User: The target is a transferase, or possibly one domain of it.

Target sequence: MITEPDWNGRSSNPNGIVNIGENTKIRELVIINKPTEHETYIGNNCYLMNRCFVGHDCRIGNNVQLNPGCSVAGFVTINDYSCIGMNASIHQHSKIGKCCLIGAGSFFKGETPSGITWGGVPAKPIKVNNIGIERSDLSNNEKELIIHNAKLFIDRFKTSSNI

Starting minibinder: GEDYFSEEFLKKVSKEKKKVFKEYVKEWFEELKGKNITYKEAMYEFHDYLAILRDDPQYVKDVIKKQYDKYKKQ

The structures are modeled rather than measured, so every effect on binding is a prediction.

In the first trial, what does swapping the binder's His47 to Phe, in helix 2, do?

Expert: The swap is predicted to be tolerated, with no real change in rank. His47 lies against the target's Trp7 and hydrogen-bonds to its His56. Phe touches both and adds the target's Pro5 and Arg10, but cannot make the hydrogen bond. Extra contact may offset the lost bond. The starting design remains the parent sequence.

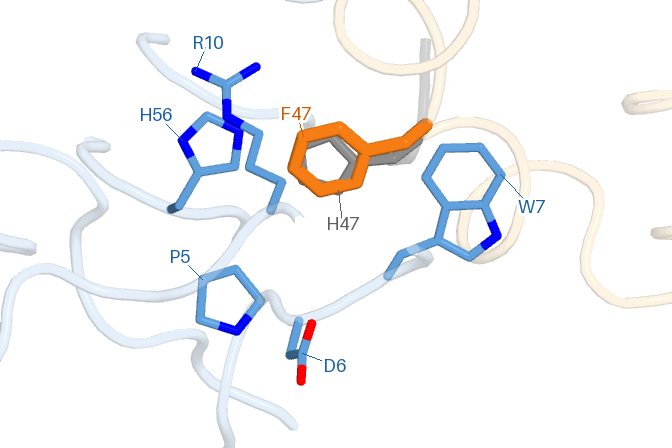
His47 to Phe beside the target's Pro5, Trp7, Arg10 and His56, with the old side chain gray, the new one orange and target residues blue. Throughout, dashed lines are the polar contacts of just the one model drawn; the text goes by what most predictions agree on, which may be fewer bonds.

User: What about Phe9 to Thr, in helix 1?

Expert: Predicted affinity is essentially unchanged. Neither side chain keeps in contact with the target, which probably explains why the ring is dispensable. The swap is not kept.

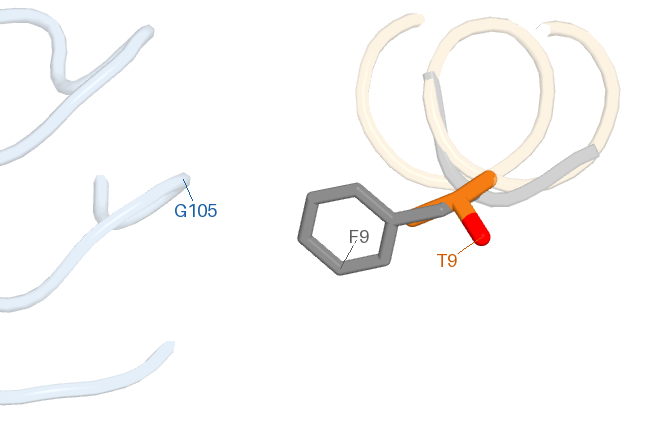
Phe9 to Thr, with the target's Gly105.

User: And Glu45 to Thr, in helix 2?

Expert: The predicted effect is strongly negative. Glu45 hydrogen-bonds to the target's Gln92 through both backbone and side chain, and with Thr the binder cannot be placed reliably. Thr is shorter, uncharged and less suited to a helix, so it may fail to reach Gln92. Glu45 stays.

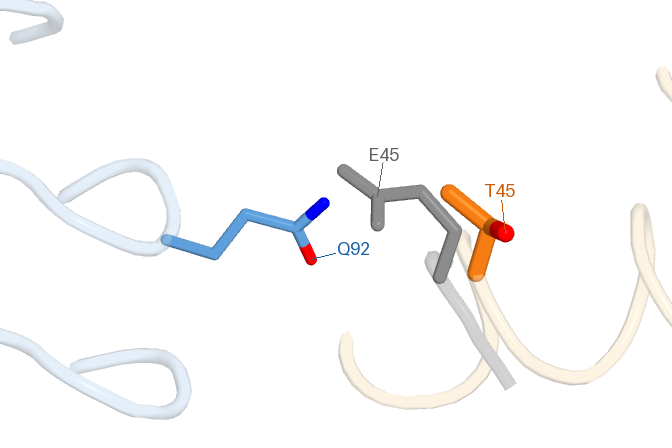
Glu45 to Thr, with the target's Gln92.

User: How do Leu10 to His, Tyr44 to Ser and Asp48 to Leu fare together?

Expert: They rank lower, with an uncertain binding pose, and are dropped. In the parent sequence, Leu10 touches the target's Asn87, while Tyr44 has no lasting contact. Asp48 sits against the target's Phe53 and Ala73 and hydrogen-bonds to its His56 and Gly74 backbone. Leu's side chain cannot form those bonds, making it a plausible cause, but no swap is tested separately.

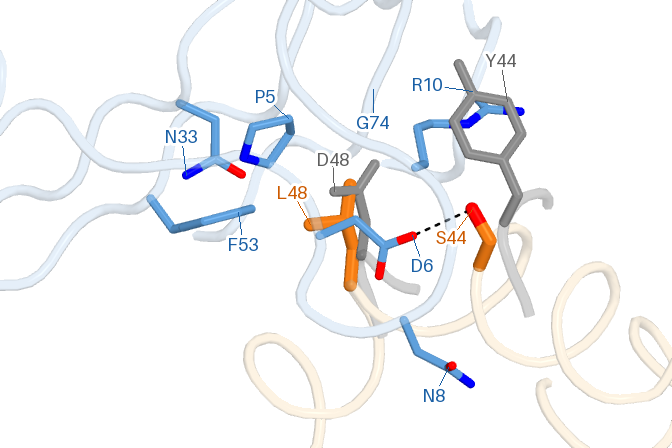
Asp48 to Leu and Tyr44 to Ser, with target residues including Arg10, Phe53 and Gly74.

User: What happens with Lys17 to Arg, in helix 1?

Expert: Predicted affinity decreases. Lys17 hydrogen-bonds to the target's Asn87 backbone and Ser89 and rests against its Phe107. Arg preserves these interactions and adds a bond to the target's Gly105 backbone, but loses snug contact with Ser89, and the binder's Val13 comes off Gly105. The bulkier tip may crowd the site despite its extra bond. Lys17 is retained.

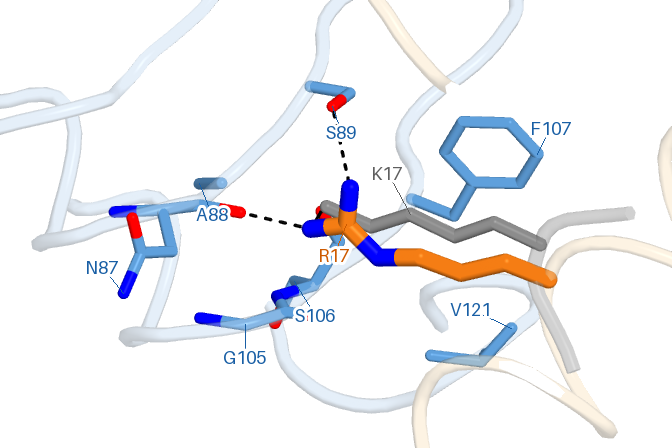
Lys17 to Arg, with target residues including Asn87, Ser89, Gly105 and Phe107.

User: What about Ala51 to Tyr, in helix 2?

Expert: This ranks better and becomes the parent sequence. Ala51 touches only the target's Phe53, whereas Tyr also reaches its Ile31, so the ring likely covers more hydrophobic surface. Other shifts may contribute: the binder's Glu27 gains a salt bridge to the target's Lys109, although the binder's Arg54 loses its hydrogen bond to the target's Ser71.

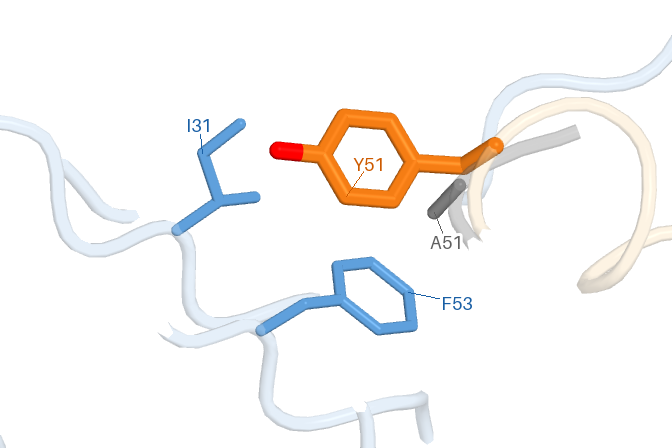
Ala51 to Tyr, with the target's Ile31 and Phe53.

User: The next trial combines Val13 to Asn, Leu32 to Asn and Lys40 to Glu. How does it do?

Expert: It is predicted to be highly damaging and is discarded. In the parent sequence, Val13 meets the target's Gly105, Lys40 lies along its Trp7, and Leu32 makes no regular target contact. The variant has no dependable pose. Losing two hydrophobic side chains or reversing a charge could each be responsible.

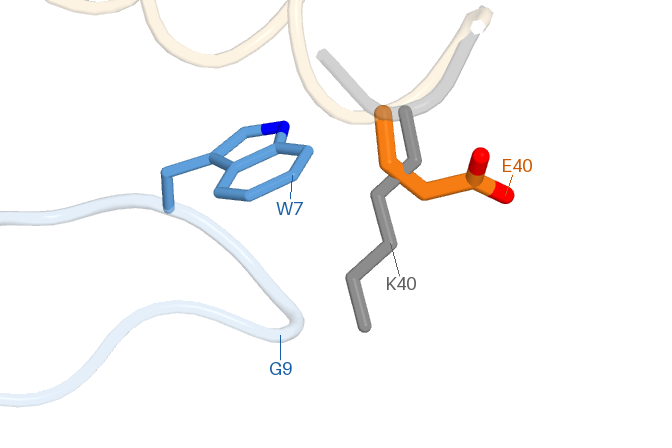
Lys40 to Glu, overlaid on the earlier design's pose, with the target's Trp7 and Gly9.

User: And Val13 to Asn alone?

Expert: It ranks far worse, again without a reliable pose. In this parent sequence, trading Val's nonpolar contact with the target's Gly105 for a polar amide appears costly, and it could account for the previous result by itself. Val13 stays.

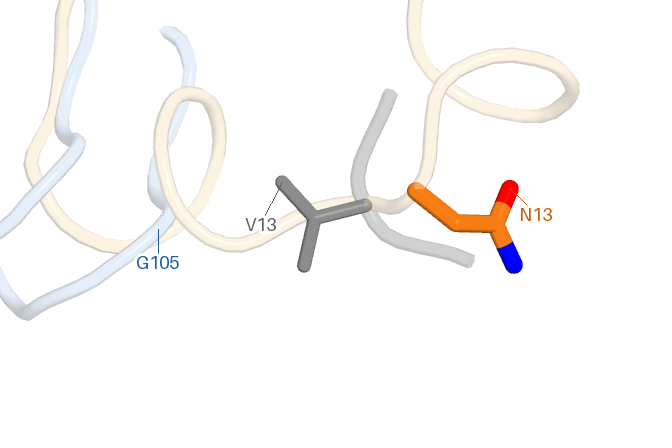
Val13 to Asn, overlaid on the earlier design's pose, with the target's Gly105.

User: How about Glu16 to Arg, Lys40 to Glu and His47 to Gln?

Expert: The predicted effect is negative, so none is carried forward. The new side chains keep the old partners on the target: Arg16 touches Val121, Glu40 touches Trp7, and Gln47 touches Trp7 and His56. The binder's Asp48 gains a hydrogen bond to His56, while its Val20 slips off the target's Pro122. These small shifts do not single out a cause.

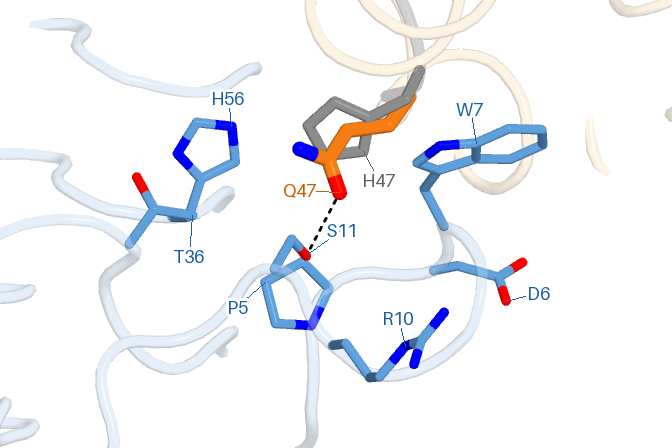
His47 to Gln, with target residues including Trp7, Arg10 and His56.

User: What does Val20 to Thr do, in helix 1?

Expert: Predicted affinity decreases sharply, and the pose becomes uncertain. Val20 nestles among the target's Phe107, Val121 and Pro122. Thr has nearly the same shape but replaces a methyl with a hydroxyl, which probably finds no partner in this hydrophobic patch. The parent sequence is unchanged.

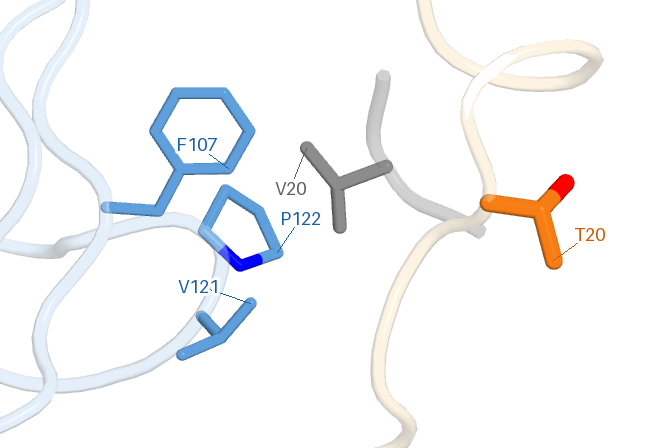
Val20 to Thr, overlaid on the earlier design's pose, with the target's Phe107, Val121 and Pro122.

User: And Phe5 to Asn, in the N-terminal loop?

Expert: It ranks about level and is not adopted. Phe5 touches the target's Met86 and Ala104, and Asn keeps only Met86. Meanwhile, the binder's Tyr4 gains a backbone hydrogen bond to the target's Asn87, and its Phe9 meets the target's Gly105. This end of the binder seems able to compensate.

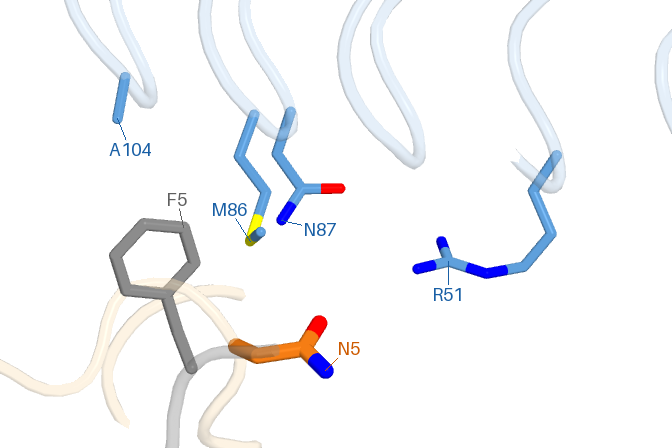
Phe5 to Asn, with the target's Arg51, Met86, Asn87 and Ala104.

User: What about the binder's Leu53 to Phe, in the loop after helix 2?

Expert: The predicted effect is strongly positive, and this becomes the parent sequence. Neither side chain has a persistent target contact, so direct contacts do not explain the gain. The binder's Tyr44 now touches and hydrogen-bonds to the target's Thr36. Phe might settle the binder's own fold, but that is conjecture.

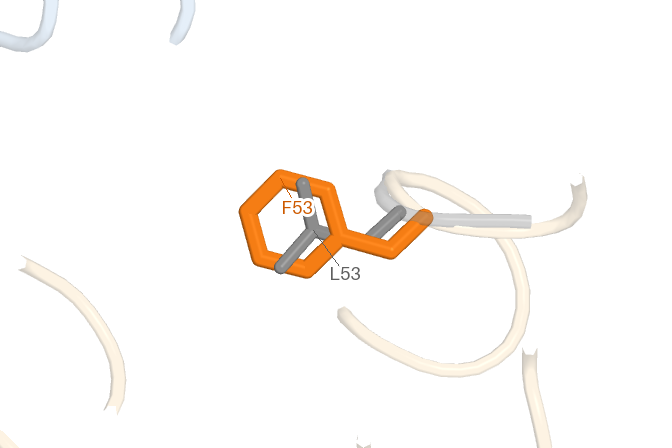
The binder's Leu53 to Phe, with no target residue near enough to draw.

User: How does Glu16 to Leu fare, in helix 1?

Expert: It is predicted to be tolerated, with no clear gain, so Glu16 stays. Both side chains lie against the target's Val121, suggesting that a carbon chain suffices for this contact and the negative charge matters little.

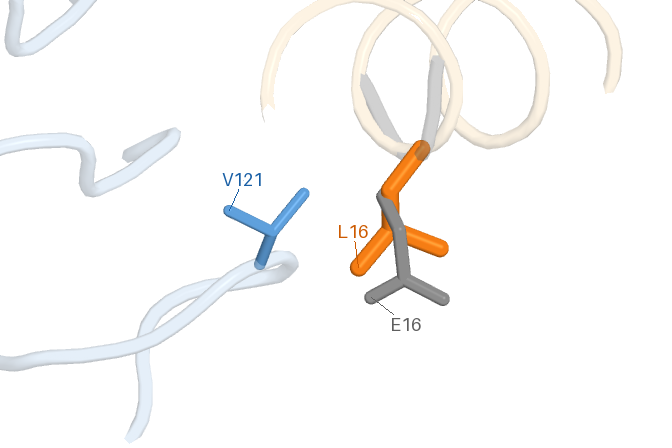
Glu16 to Leu, with the target's Val121.

User: What does Val13 to Asn do in the current parent sequence?

Expert: It again ranks far lower and is rejected. Val13 still rests on the target's Gly105, and the variant cannot be positioned with confidence. Having Phe53 in the binder does not rescue the swap.

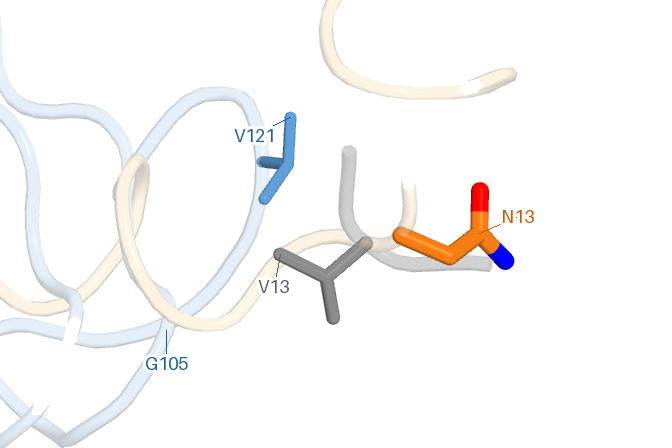
Val13 to Asn, overlaid on the earlier design's pose, with the target's Gly105 and Val121.

User: And Val13 to Asn together with Glu16 to Arg and His47 to Gln?

Expert: This combination is predicted to be advantageous and becomes the parent sequence. Asn13 keeps Val's contact with the target's Gly105 and adds a hydrogen bond to its backbone. Arg16 does likewise at the target's Val121. Gln47, like His47 in the outgoing parent sequence, only grazes the target. The binder's Lys40 loses the target's Trp7, and its Tyr44 loses the target's Thr36.

Asn13 ranked far lower alone, and the other two swaps ranked lower alongside Glu40 in an earlier parent sequence, so the benefit seems to depend on context. Asn13 and Arg16, about a helical turn apart, may support each other's bonds, but no single swap can be credited.

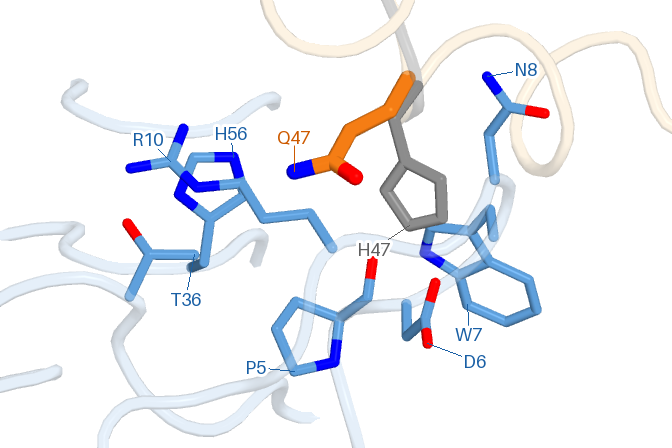
His47 to Gln, with target residues including Pro5, Asp6, Trp7 and His56.

User: What happens with Val20 to Tyr?

Expert: The predicted effect is strongly negative, so Val20 stays. Tyr still touches the target's Phe107, Val121 and Pro122, but the binder's Tyr24 loses Phe107 and its Glu27 loses the salt bridge to the target's Lys109. The binder's Arg54 also nears the target's like-charged Arg51, despite bonding to its backbone. The large ring probably pushes helix 1 out of place.

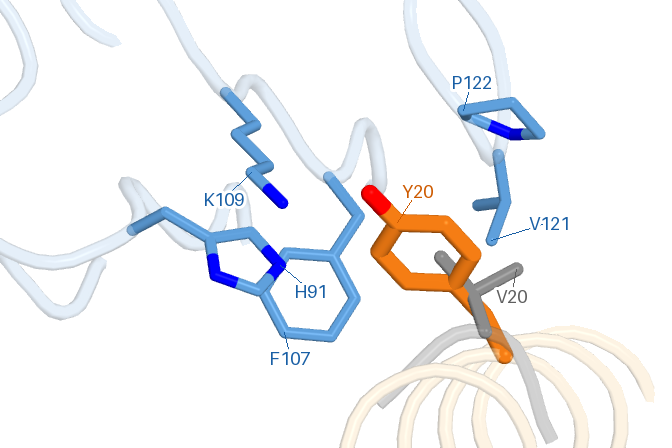
Val20 to Tyr, with target residues including Phe107, Lys109, Val121 and Pro122.

User: What about Val20 to Ile, Asp48 to Tyr and Leu50 to Gln?

Expert: Together they rank far worse, with no trustworthy pose, and are dropped. Ile adds bulk at Val20's hydrophobic patch, Tyr removes the carboxylate that bonds to the target's His56 and Gly74, and Gln puts a polar group where Leu50 meets the target's Trp7. Any of these could be responsible.

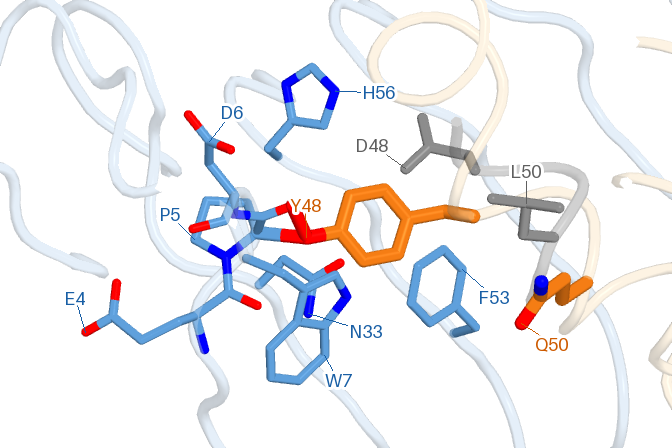
Asp48 to Tyr and Leu50 to Gln, with target residues including Trp7, Phe53 and His56.

User: And Met43 to Ser, in helix 2?

Expert: Predicted affinity decreases steeply. Met43 only brushes the target's Asn8, and Ser has no consistent contact, a difference too small to explain the drop. The binder's Glu45 does lose a hydrogen bond to the target's Gln92, so Met may help hold helix 2 in position. It is retained.

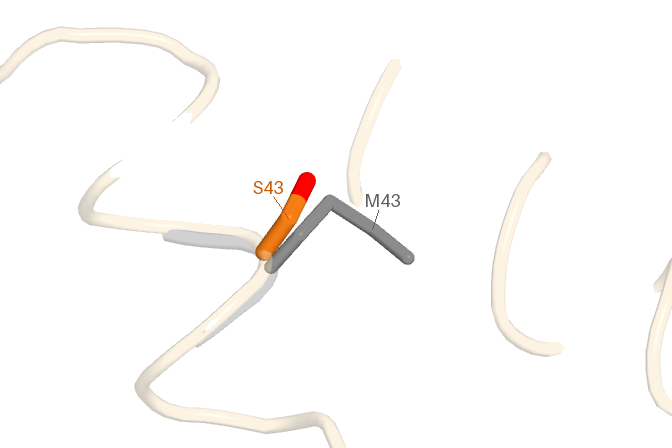
Met43 to Ser, with the old binder overlaid on the new pose and no target residue near enough to draw.

User: How does Glu45 to Leu do?

Expert: It is predicted to be severely damaging, leaving the pose unresolved. Glu45 now hydrogen-bonds to the target's Gln92 and His93, which Leu's side chain cannot do. Since Leu suits helices well, this result and the one for Thr point toward the lost carboxylate. The parent sequence stands.

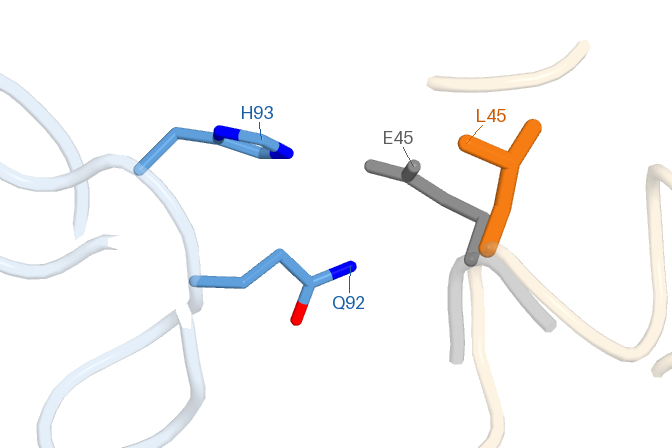
Glu45 to Leu, overlaid on the earlier design's pose, with the target's Gln92 and His93.

User: Which design ranks highest overall?

Expert: The one carrying Ala51 to Tyr, Leu53 to Phe, Val13 to Asn, Glu16 to Arg and His47 to Gln. It ranks far better than the start, and its interface is predicted with confidence.

Final sequence: GEDYFSEEFLKKNSKRKKKVFKEYVKEWFEELKGKNITYKEAMYEFQDYLYIFRDDPQYVKDVIKKQYDKYKKQ

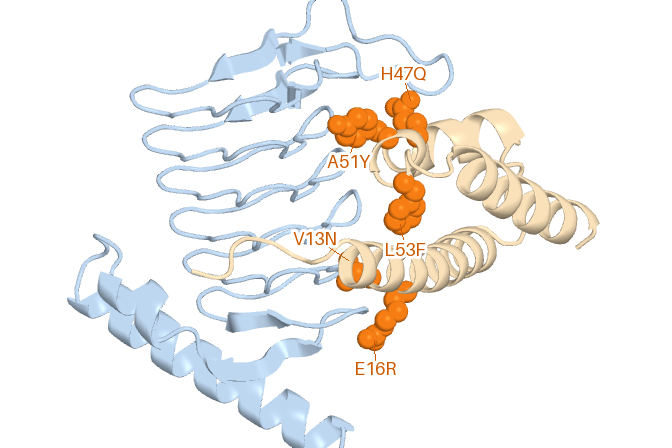
The whole final complex, with the target pale blue, the binder pale orange and side chains that differ from the start as orange spheres.

User: What does this target want from a binder?

Expert: On helix 1, the predictions favor a small hydrophobic Val20 against the target's Phe107, Val121 and Pro122, and Lys17 rather than Arg at its Asn87 and Ser89. The binder's Tyr24 and Glu27 add aromatic contact and a salt bridge at the target's Lys109. Asn13 and Arg16 bond to the target's backbone, but are favored only as a set with Gln47.

On helix 2, they favor Glu45's carboxylate at the target's Gln92 and His93, and an aromatic Tyr51 over its Ile31 and Phe53. Asp48 at the target's His56 and Gly74, and Leu50 at its Trp7, look worth keeping, though both were changed only in combinations. The binder's Tyr49 bonds to the target's His91 but is untested. The binder's Met43 and Phe53 are favored despite little or no direct contact, while its positions 5, 9, 16 and 47 each tolerate a single swap.

The predictions argue against a polar or bulky residue at binder position 20, removing the carboxylate at 45, shrinking Met43 to Ser, and introducing Asn13 on its own.